Scientist: How does a binder grip a mostly helical surface where greasy side chains sit among acids and bases? Covering the former sheds water favorably, but burying a charge without a partner is costly. That is the problem posed by this site on an HD/PDEase domain-containing protein from Pseudomonadota.

The target sequence is: MLNRKSTSNDGMVLDALLYAHELHKGQVRKGSNLPYINHPVAVSYLVAQYKRSKHLADLITAALLHDLVEDTTATLVDIEKRFSPMVAGLVHELTSDRNEIERLGKLAYLQQKFLKLSKYALVIKLADRLHNVSDQPTEQTLADTLILMNYLEQHRELTRTQEQLVDQIVKTCFRKQSPQVDA

The starting binder, a nanobody, is: QVQLQESGGGLVQAGGSLRLSCTASGRTSSIIVMGWFRQAPGKDREFVAAIYSRSGSPDNAGSVKGRFTISRDNAKNTVYLQMNSLKPEDTAVYYCAALRADESDDTYPKVYWGQGTQVTVSS

This is the structural model for those sequences.
Amino acid sequence: MLNRKSTSNDGMVLDALLYAHELHKGQVRKGSNLPYINHPVAVSYLVAQYKRSKHLADLITAALLHDLVEDTTATLVDIEKRFSPMVAGLVHELTSDRNEIERLGKLAYLQQKFLKLSKYALVIKLADRLHNVSDQPTEQTLADTLILMNYLEQHRELTRTQEQLVDQIVKTCFRKQSPQVDA
Amino acid sequence: QVQLQESGGGLVQAGGSLRLSCTASGRTSSIIVMGWFRQAPGKDREFVAAIYSRSGSPDNAGSVKGRFTISRDNAKNTVYLQMNSLKPEDTAVYYCAALRADESDDTYPKVYWGQGTQVTVSS
């Protein structure tokens, strides 16, 4: 019954939302217990708030899909077929490599990943991080994020959009600070 | 490693203004955020305002937006909190805070706190 081979740019974002909603069905966001789909939607909104690009529809689409390969049965082949090589490439960059995480540890892995991501993928990853620290973060998440942001700024030259996102991430982490309580 | 000294607190009438200052000394080169928190009697310490050193971008709590302005003098390692249109609800001890990030790749960031300065807003 499907008689379309590809989705127009105007419809691609809606198709990605519906696809992500289906594949994340039954998953919940840790902490809040809200539907997991709220996370990729928030990330896509943050990308749209900060980024101006002729590729914006592709970036929003990739943001909506960024956890699908990591957290669902979706494959990069399916994503490329349904959307585009550009979207699949961005989702690939944003998907964690479990072997490298085991080898390096999570923090070192993320430090290296933040340096290697393409300019567009880094925008999406920073928007992802901003939502993570905005949405009921643990103290460990806040601390690790500040280490990651400082490392990124010291080792990589950032675009204007990437700097704006880093600024907001750091301020969000600071806003959530509380006095240290001794043992 | 970092000492913070607040000044400028006091007693003021509702609707009045007050300006707080906080000067950092010691190992200040790695301070990436400075700002203010406050604690009213019987309440938890809450965020008021912050300024990011690299960009100079301010951030304010919603309850003080439009009334308080944070600014920074980098040469003096000093931040200021201009408090206008003060309300009795603003009565609290105001604490300066500074977030210091070490140059090492895996050093845990640390927040330093000042001793606090009392602000009392009378009706």
């Amino acid at each position: 019954m499907l008689n379309r081979k590809s989705t127009s740019n105007d419809g691609m974002v809606l198709d990605a939302l519906l696809y992500a909603h289906e594949l994340h069905k039954g998953q919940v966001r840790k902490g809040s217990n809200l539907p997991y789909i709220n996370h990729p939607v928030a990330v896509s909104y943050l990308v749209a708030q900060y980024k101006r690009s002729k590729h914006l529809a592709d970036l929003i689409t990739a943001a909506l899909l960024h956890d699908l390969v990591e957290d669902t049965t979706a494959t990069l082949v399916d994503i490329e077929k349904r959307f585009s090589p550009m979207v699949a490439g961005l989702v690939h960059e944003l998907t964690s490599d479990r072997n490298e995480i085991e080898r390096l540890g999570k923090l070192a892995y993320l430090q290296q990943k933040f340096l290697k991501l393409s300019k567009y993928a880094l925008v999406i990853k920073l928007a992802d991080r901003l939502h993570n620290v905005s949405d009921q973060p643990t103290e460990q998440t806040l601390a690790d994020t500040l280490i990651l942001m400082n490392y990124l700024e010291q080792h990589r030259e950032l675009t204007r959009t990437q700097e704006q996102l880093v600024d907001q991430i750091v301020k969000t982490c600071f806003r959530k600070q509380s006095p240290q309580v001794d043992a | 490693q970092v000492q913070l000294q607040e000044s400028g607190g006091g007693l003021v009438q509702a609707g009045g203004s007050l300006r707080l200052s906080c000067t950092a000394s010691g190992r200040t080169s790695s301070i990436i955020v400075m700002g203010w928190f406050r604690q009213a009697p019987g309440k938890d310490r809450e965020f008021v305002a912050a300024i990011y050193s690299r960009s100079g971008s301010p951030d304010n709590a919603g309850s003080v937006k439009g009334r308080f302005t944070i600014s920074r003098d980098n040469a003096k390692n000093t931040v200021y909190l201009q408090m206008n249109s003060l309300k009795p609800e603003d009565t609290a001890v105001y604490y300066c805070a500074a977030l210091r990030a070490d140059e090492s790749d895996d050093t845990y960031p640390k927040v330093y706190w000042g001793q606090g300065t009392q602000v009392t807003v009378s009706s």

Colleague: All the structures are models, so every effect on binding is a prediction. Numbering runs sequentially along each chain, without an antibody scheme. Each round tests a mutation against the reference, the best design so far.

Scientist: What does P58R do in the binder's CDR2?

Colleague: Pro58 hydrogen-bonds through its backbone to the target's Lys171. The mutation is expected to make little difference, so the reference stays. Arg58 finds no steady partner, and the binder's Asn60 loses its backbone bond to the target's Arg175. The contacts don't explain why these losses are tolerated.

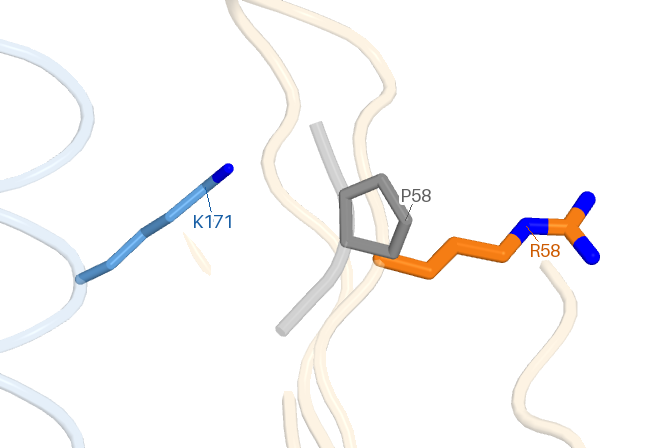
P58R beside the target's Lys171, with the old side chain gray, the new one orange and target residues blue. The close-ups each come from a single predicted structure, whose polar contacts are dashed; the text goes by what most predictions agree on, which may be fewer bonds.

Scientist: And D106Y, in CDR3?

Colleague: Asp106 has no steady contact with the target. The predicted effect is neutral, and the mutation is dropped. Tyrosine finds no partner either, so its ring probably has nothing to cover.

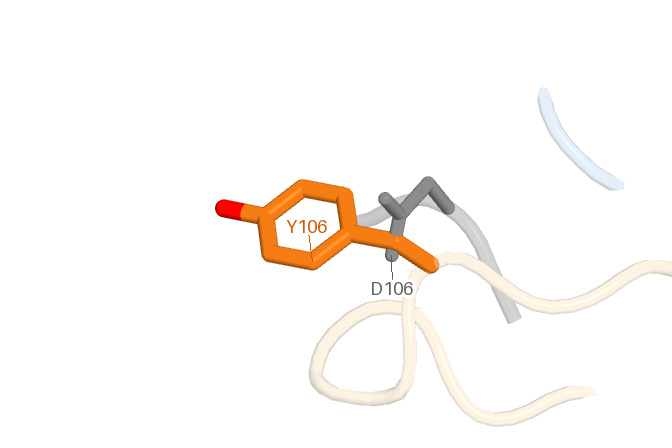
D106Y, with no target residue close enough to draw.

Scientist: What about I32R, in CDR1?

Colleague: Ile32 only grazes the target's Val170. No real change is expected, and we keep isoleucine. Arg32 lies against Val170 and forms salt bridges with the target's Glu153 and Asp167. However, the binder's Tyr52 loses its hydrogen bond to Glu153, Arg54 stops packing against that acid, and Asn60 loses its backbone bond. Gains and losses may cancel.

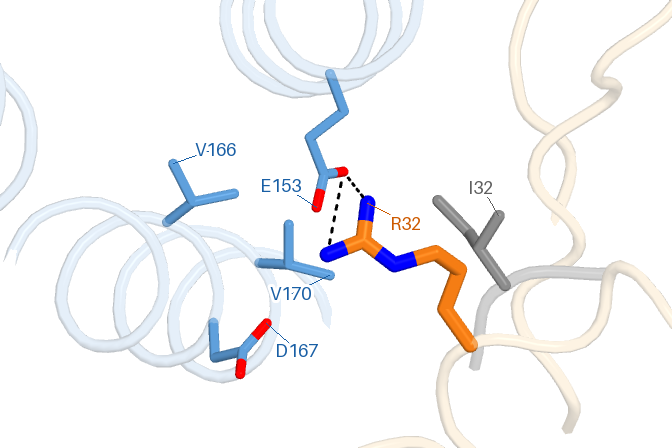
I32R with the target's Glu153, Val166, Asp167 and Val170.

Scientist: How does G35I fare, at the end of CDR1?

Colleague: Gly35 brushes the target's Phe174. The mutation is expected to hurt and is discarded. Ile35 packs against the ring, but the binder shifts. It gains contacts with the target's Asn150 and Gln154, and Tyr52 reaches Phe174 while losing its bond to Glu153. The binder's Ala50 leaves Phe174, and Phe47 leaves Arg175. There seems to be too little room for the added bulk.

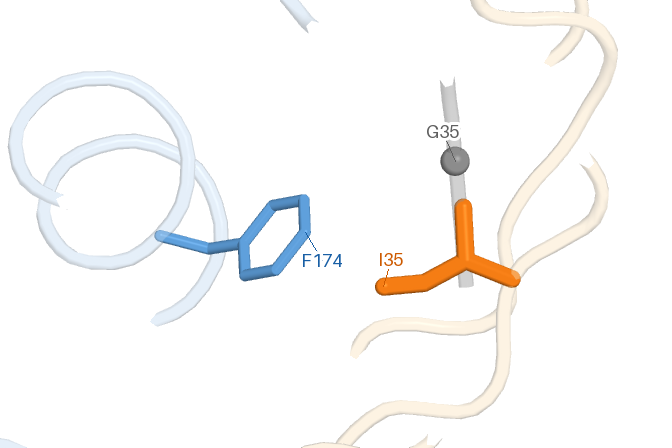
G35I next to the target's Phe174.

Scientist: And V33I, in the same loop?

Colleague: Val33 rests on the target's Phe174. This mutation is expected to help, and it enters the reference. Ile33 keeps that contact and also reaches Val170 and Lys171, so its extra carbon probably fills space along the helix. Elsewhere, the binder's Glu103 meets the target's Tyr151, while Ala101 eases away from Asn150.

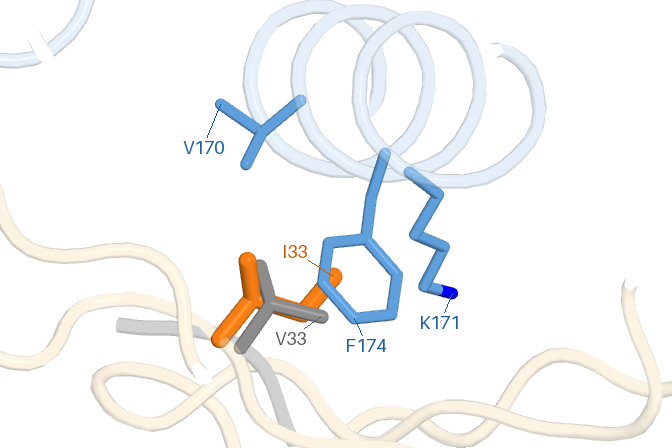
V33I with the target's Val170, Lys171 and Phe174.

Scientist: What happens with R54Q, in CDR2?

Colleague: Arg54 lies against the target's Glu153 and forms a salt bridge with it. Predicted binding is about level, so arginine stays. Gln54 has no lasting contact, and the pose moves. The binder's Tyr52 trades Glu153, Asp167 and Val170 for Lys171, while Asp102 and Pro109 pick up the target's Asn150. The new arrangement may make up for the missing bridge.

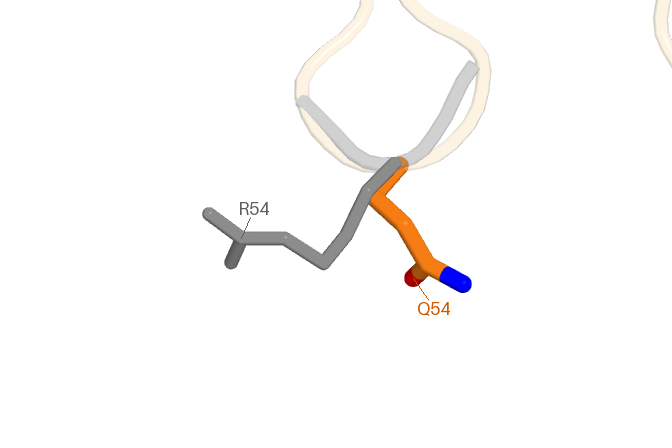
R54Q, with the old binder laid onto the new pose and no target residue near enough to draw.

Scientist: What does G35S do?

Colleague: Gly35 still just skims the target's Phe174. Serine is expected to hurt badly, so glycine remains. Ser35 presses on the ring, while the binder's Ala97 loses it and Val111 loses the target's Gln177. The binder's Ser57 switches from Lys171 to Asp167, and Trp113 gains Val181. Both replacements suggest that Phe174 needs the space glycine leaves, though the contacts don't settle why serine costs so much.

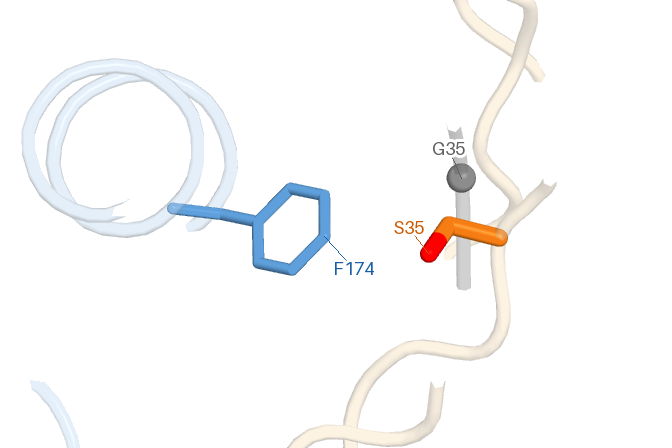
G35S beside the target's Phe174.

Scientist: And P109D, in CDR3?

Colleague: Pro109 sits on the target's Ala143, Leu146 and Ile147. We expect this to hurt severely, and the reference stands. Asp109 makes only glancing contact with Leu146, Ile147 and Asn150. Farther off, the binder's Arg54 and Glu103 lose packing, and Pro58 loses its backbone bond. A carboxylate is probably a poor match for this nonpolar patch, which cannot replace the water around it.

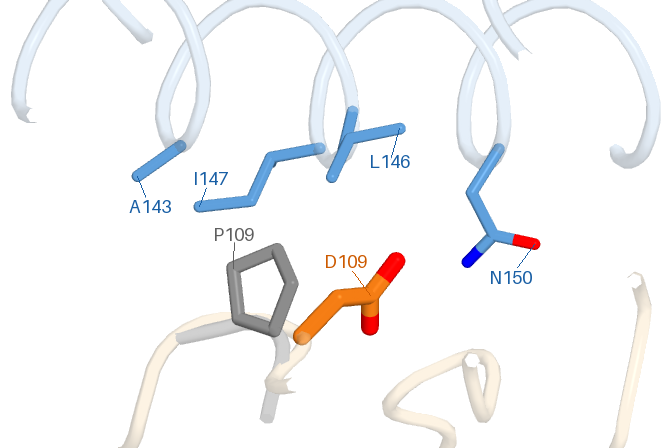
P109D with the target's Ala143, Leu146, Ile147 and Asn150.

Scientist: What about A101V, also in CDR3?

Colleague: Ala101 now scarcely reaches the target's Asn150. Valine is expected to help, and joins Ile33 in the reference. Val101 packs against Asn150, and the binder's Leu99 gains the target's Gln177. Two added methyl groups probably close a small gap, since even a polar residue offers surface to pack against.

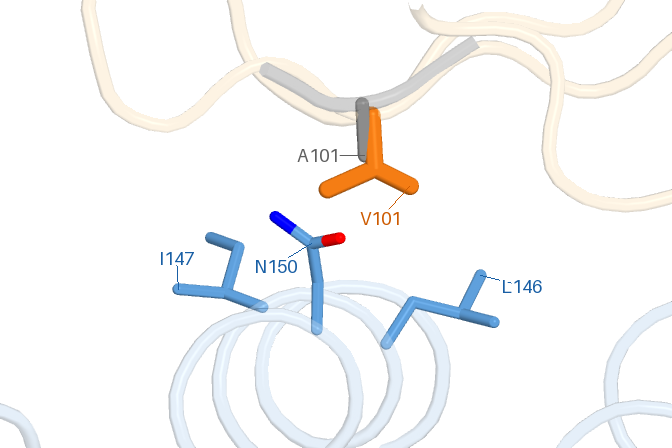
A101V with the target's Leu146, Ile147 and Asn150.

Scientist: How does D59N turn out, in CDR2?

Colleague: Asp59 leans on the target's Lys171 and forms a salt bridge with Arg175. The swap is expected to hurt and is not kept. Asn59 still touches Lys171, but offers Arg175 only a hydrogen bond, and neighboring Asn60 loses its backbone bond to that arginine. The two side chains are similar in size, so the negative charge is likely what matters beside these basic residues.

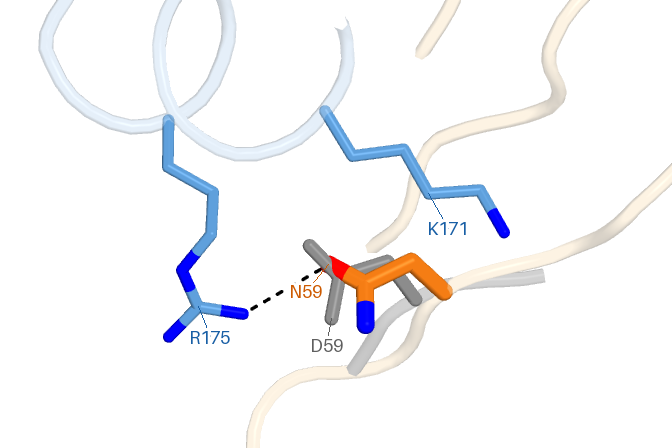
D59N with the target's Lys171 and Arg175.

Scientist: And T107S, in CDR3?

Colleague: Thr107 makes no persistent contact with the target. The mutation is expected neither to help nor to hurt, so threonine stays. Ser107 is equally unengaged, suggesting that the missing methyl does little at the interface.

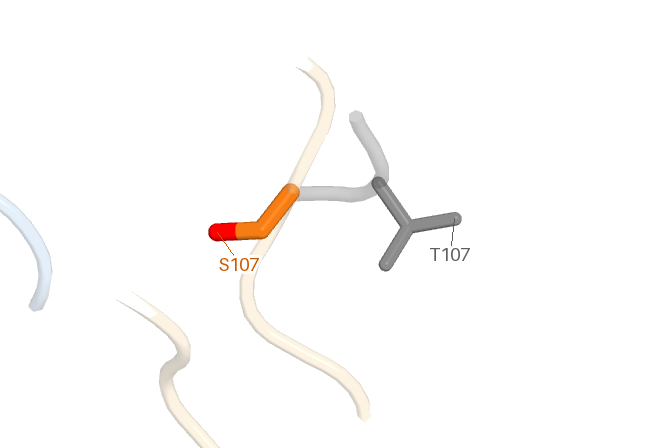
T107S, with no target residue within drawing range.

Scientist: What does P109V do?

Colleague: Pro109 still covers the target's Ala143, Leu146 and Ile147. Binding is expected to hold steady, and the reference keeps proline. Val109 covers the same residues, although the binder's Glu103 loses a hydrogen bond to the target's His155. Taken with the aspartate result, this suggests that compact nonpolar surface matters more than proline's ring.

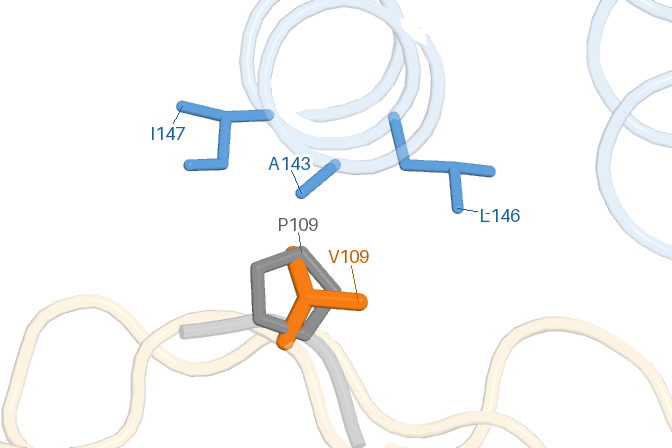
P109V with the target's Ala143, Leu146 and Ile147.

Scientist: And next door, Y108F?

Colleague: In this reference, Tyr108 rests against the target's Ile147. No appreciable effect is expected, and the mutation is left out. Phe108 touches Ala143 instead, so the hydroxyl appears dispensable.

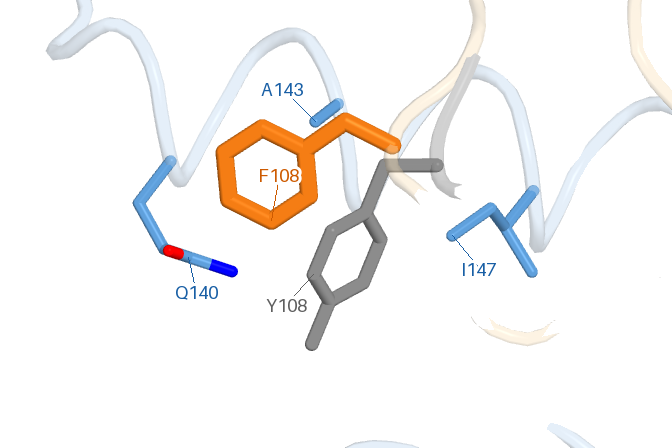
Y108F with the target's Gln140, Ala143 and Ile147.

Scientist: What about Y108H?

Colleague: Again we start from tyrosine against the target's Ile147. The prediction is essentially unchanged, so Tyr108 remains. His108 holds no steady contact. Since all these rings fare alike, packing here probably contributes little.

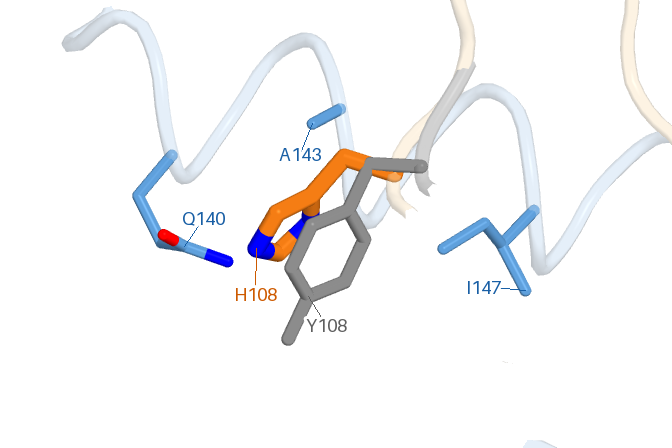
Y108H with the target's Gln140, Ala143 and Ile147.

Scientist: What happens with Y52V, in CDR2?

Colleague: Tyr52 hydrogen-bonds to the target's Glu153 and lies against Asp167 and Val170. The mutation is expected to help, and it is carried forward. Val52 gives up the hydrogen bond and packs against Asp167 and Lys171. A compact side chain may sit more comfortably against this helix, though the contacts alone don't explain the gain.

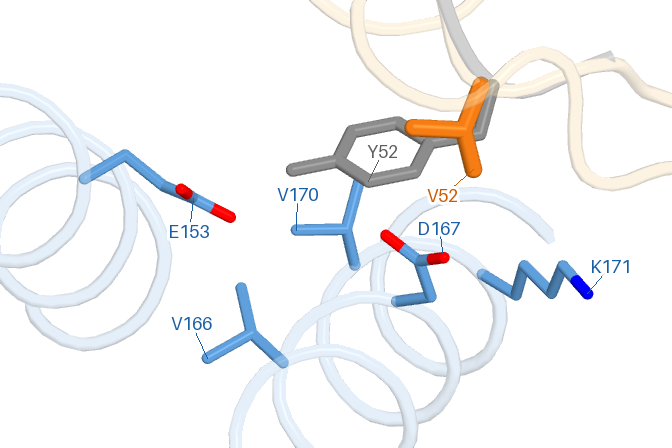
Y52V with the target's Glu153, Val166, Asp167, Val170 and Lys171.

Scientist: Which design is best overall?

Colleague: The one combining V33I, A101V and Y52V. It is predicted to bind far better than the start, and its interface is modeled with confidence.

Its sequence is: QVQLQESGGGLVQAGGSLRLSCTASGRTSSIIIMGWFRQAPGKDREFVAAIVSRSGSPDNAGSVKGRFTISRDNAKNTVYLQMNSLKPEDTAVYYCAALRVDESDDTYPKVYWGQGTQVTVSS

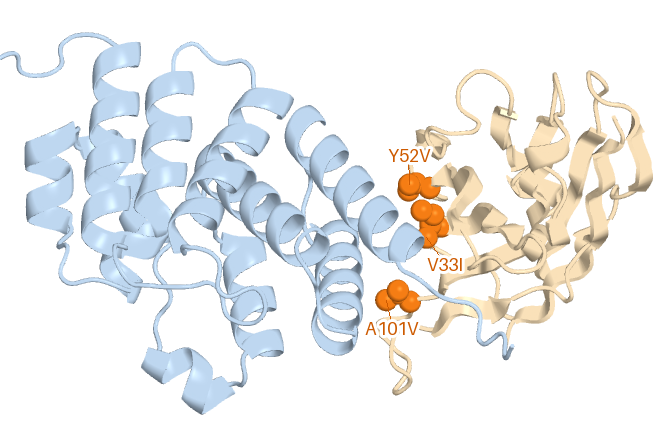
The final complex, with the target pale blue, the binder pale orange and side chains that differ from the start as orange spheres.

Scientist: So what does this target want from a binder?

Colleague: The predictions favor a close nonpolar fit around the target's Phe174, supplied by the binder's Ile33, Phe37, Phe47, Ala50, Ala97 and Leu99, with Gly35 leaving room. They also favor compact hydrophobic side chains at other binder positions: valine at 52 against Asp167 and Lys171, valine at 101 against Asn150, and proline or valine at 109 over Ala143, Leu146 and Ile147. The binder's Asp59 is best kept acidic, facing the target's Arg175. Framework residues Arg45 and Trp113 cover the target's Pro179, though their importance is untested.

The models argue against adding a side chain at binder position 35, putting an acid at 109 or neutralizing 59. The substitutions tried at 106 through 108 gain nothing, and extra salt bridges from position 32 bring no net benefit.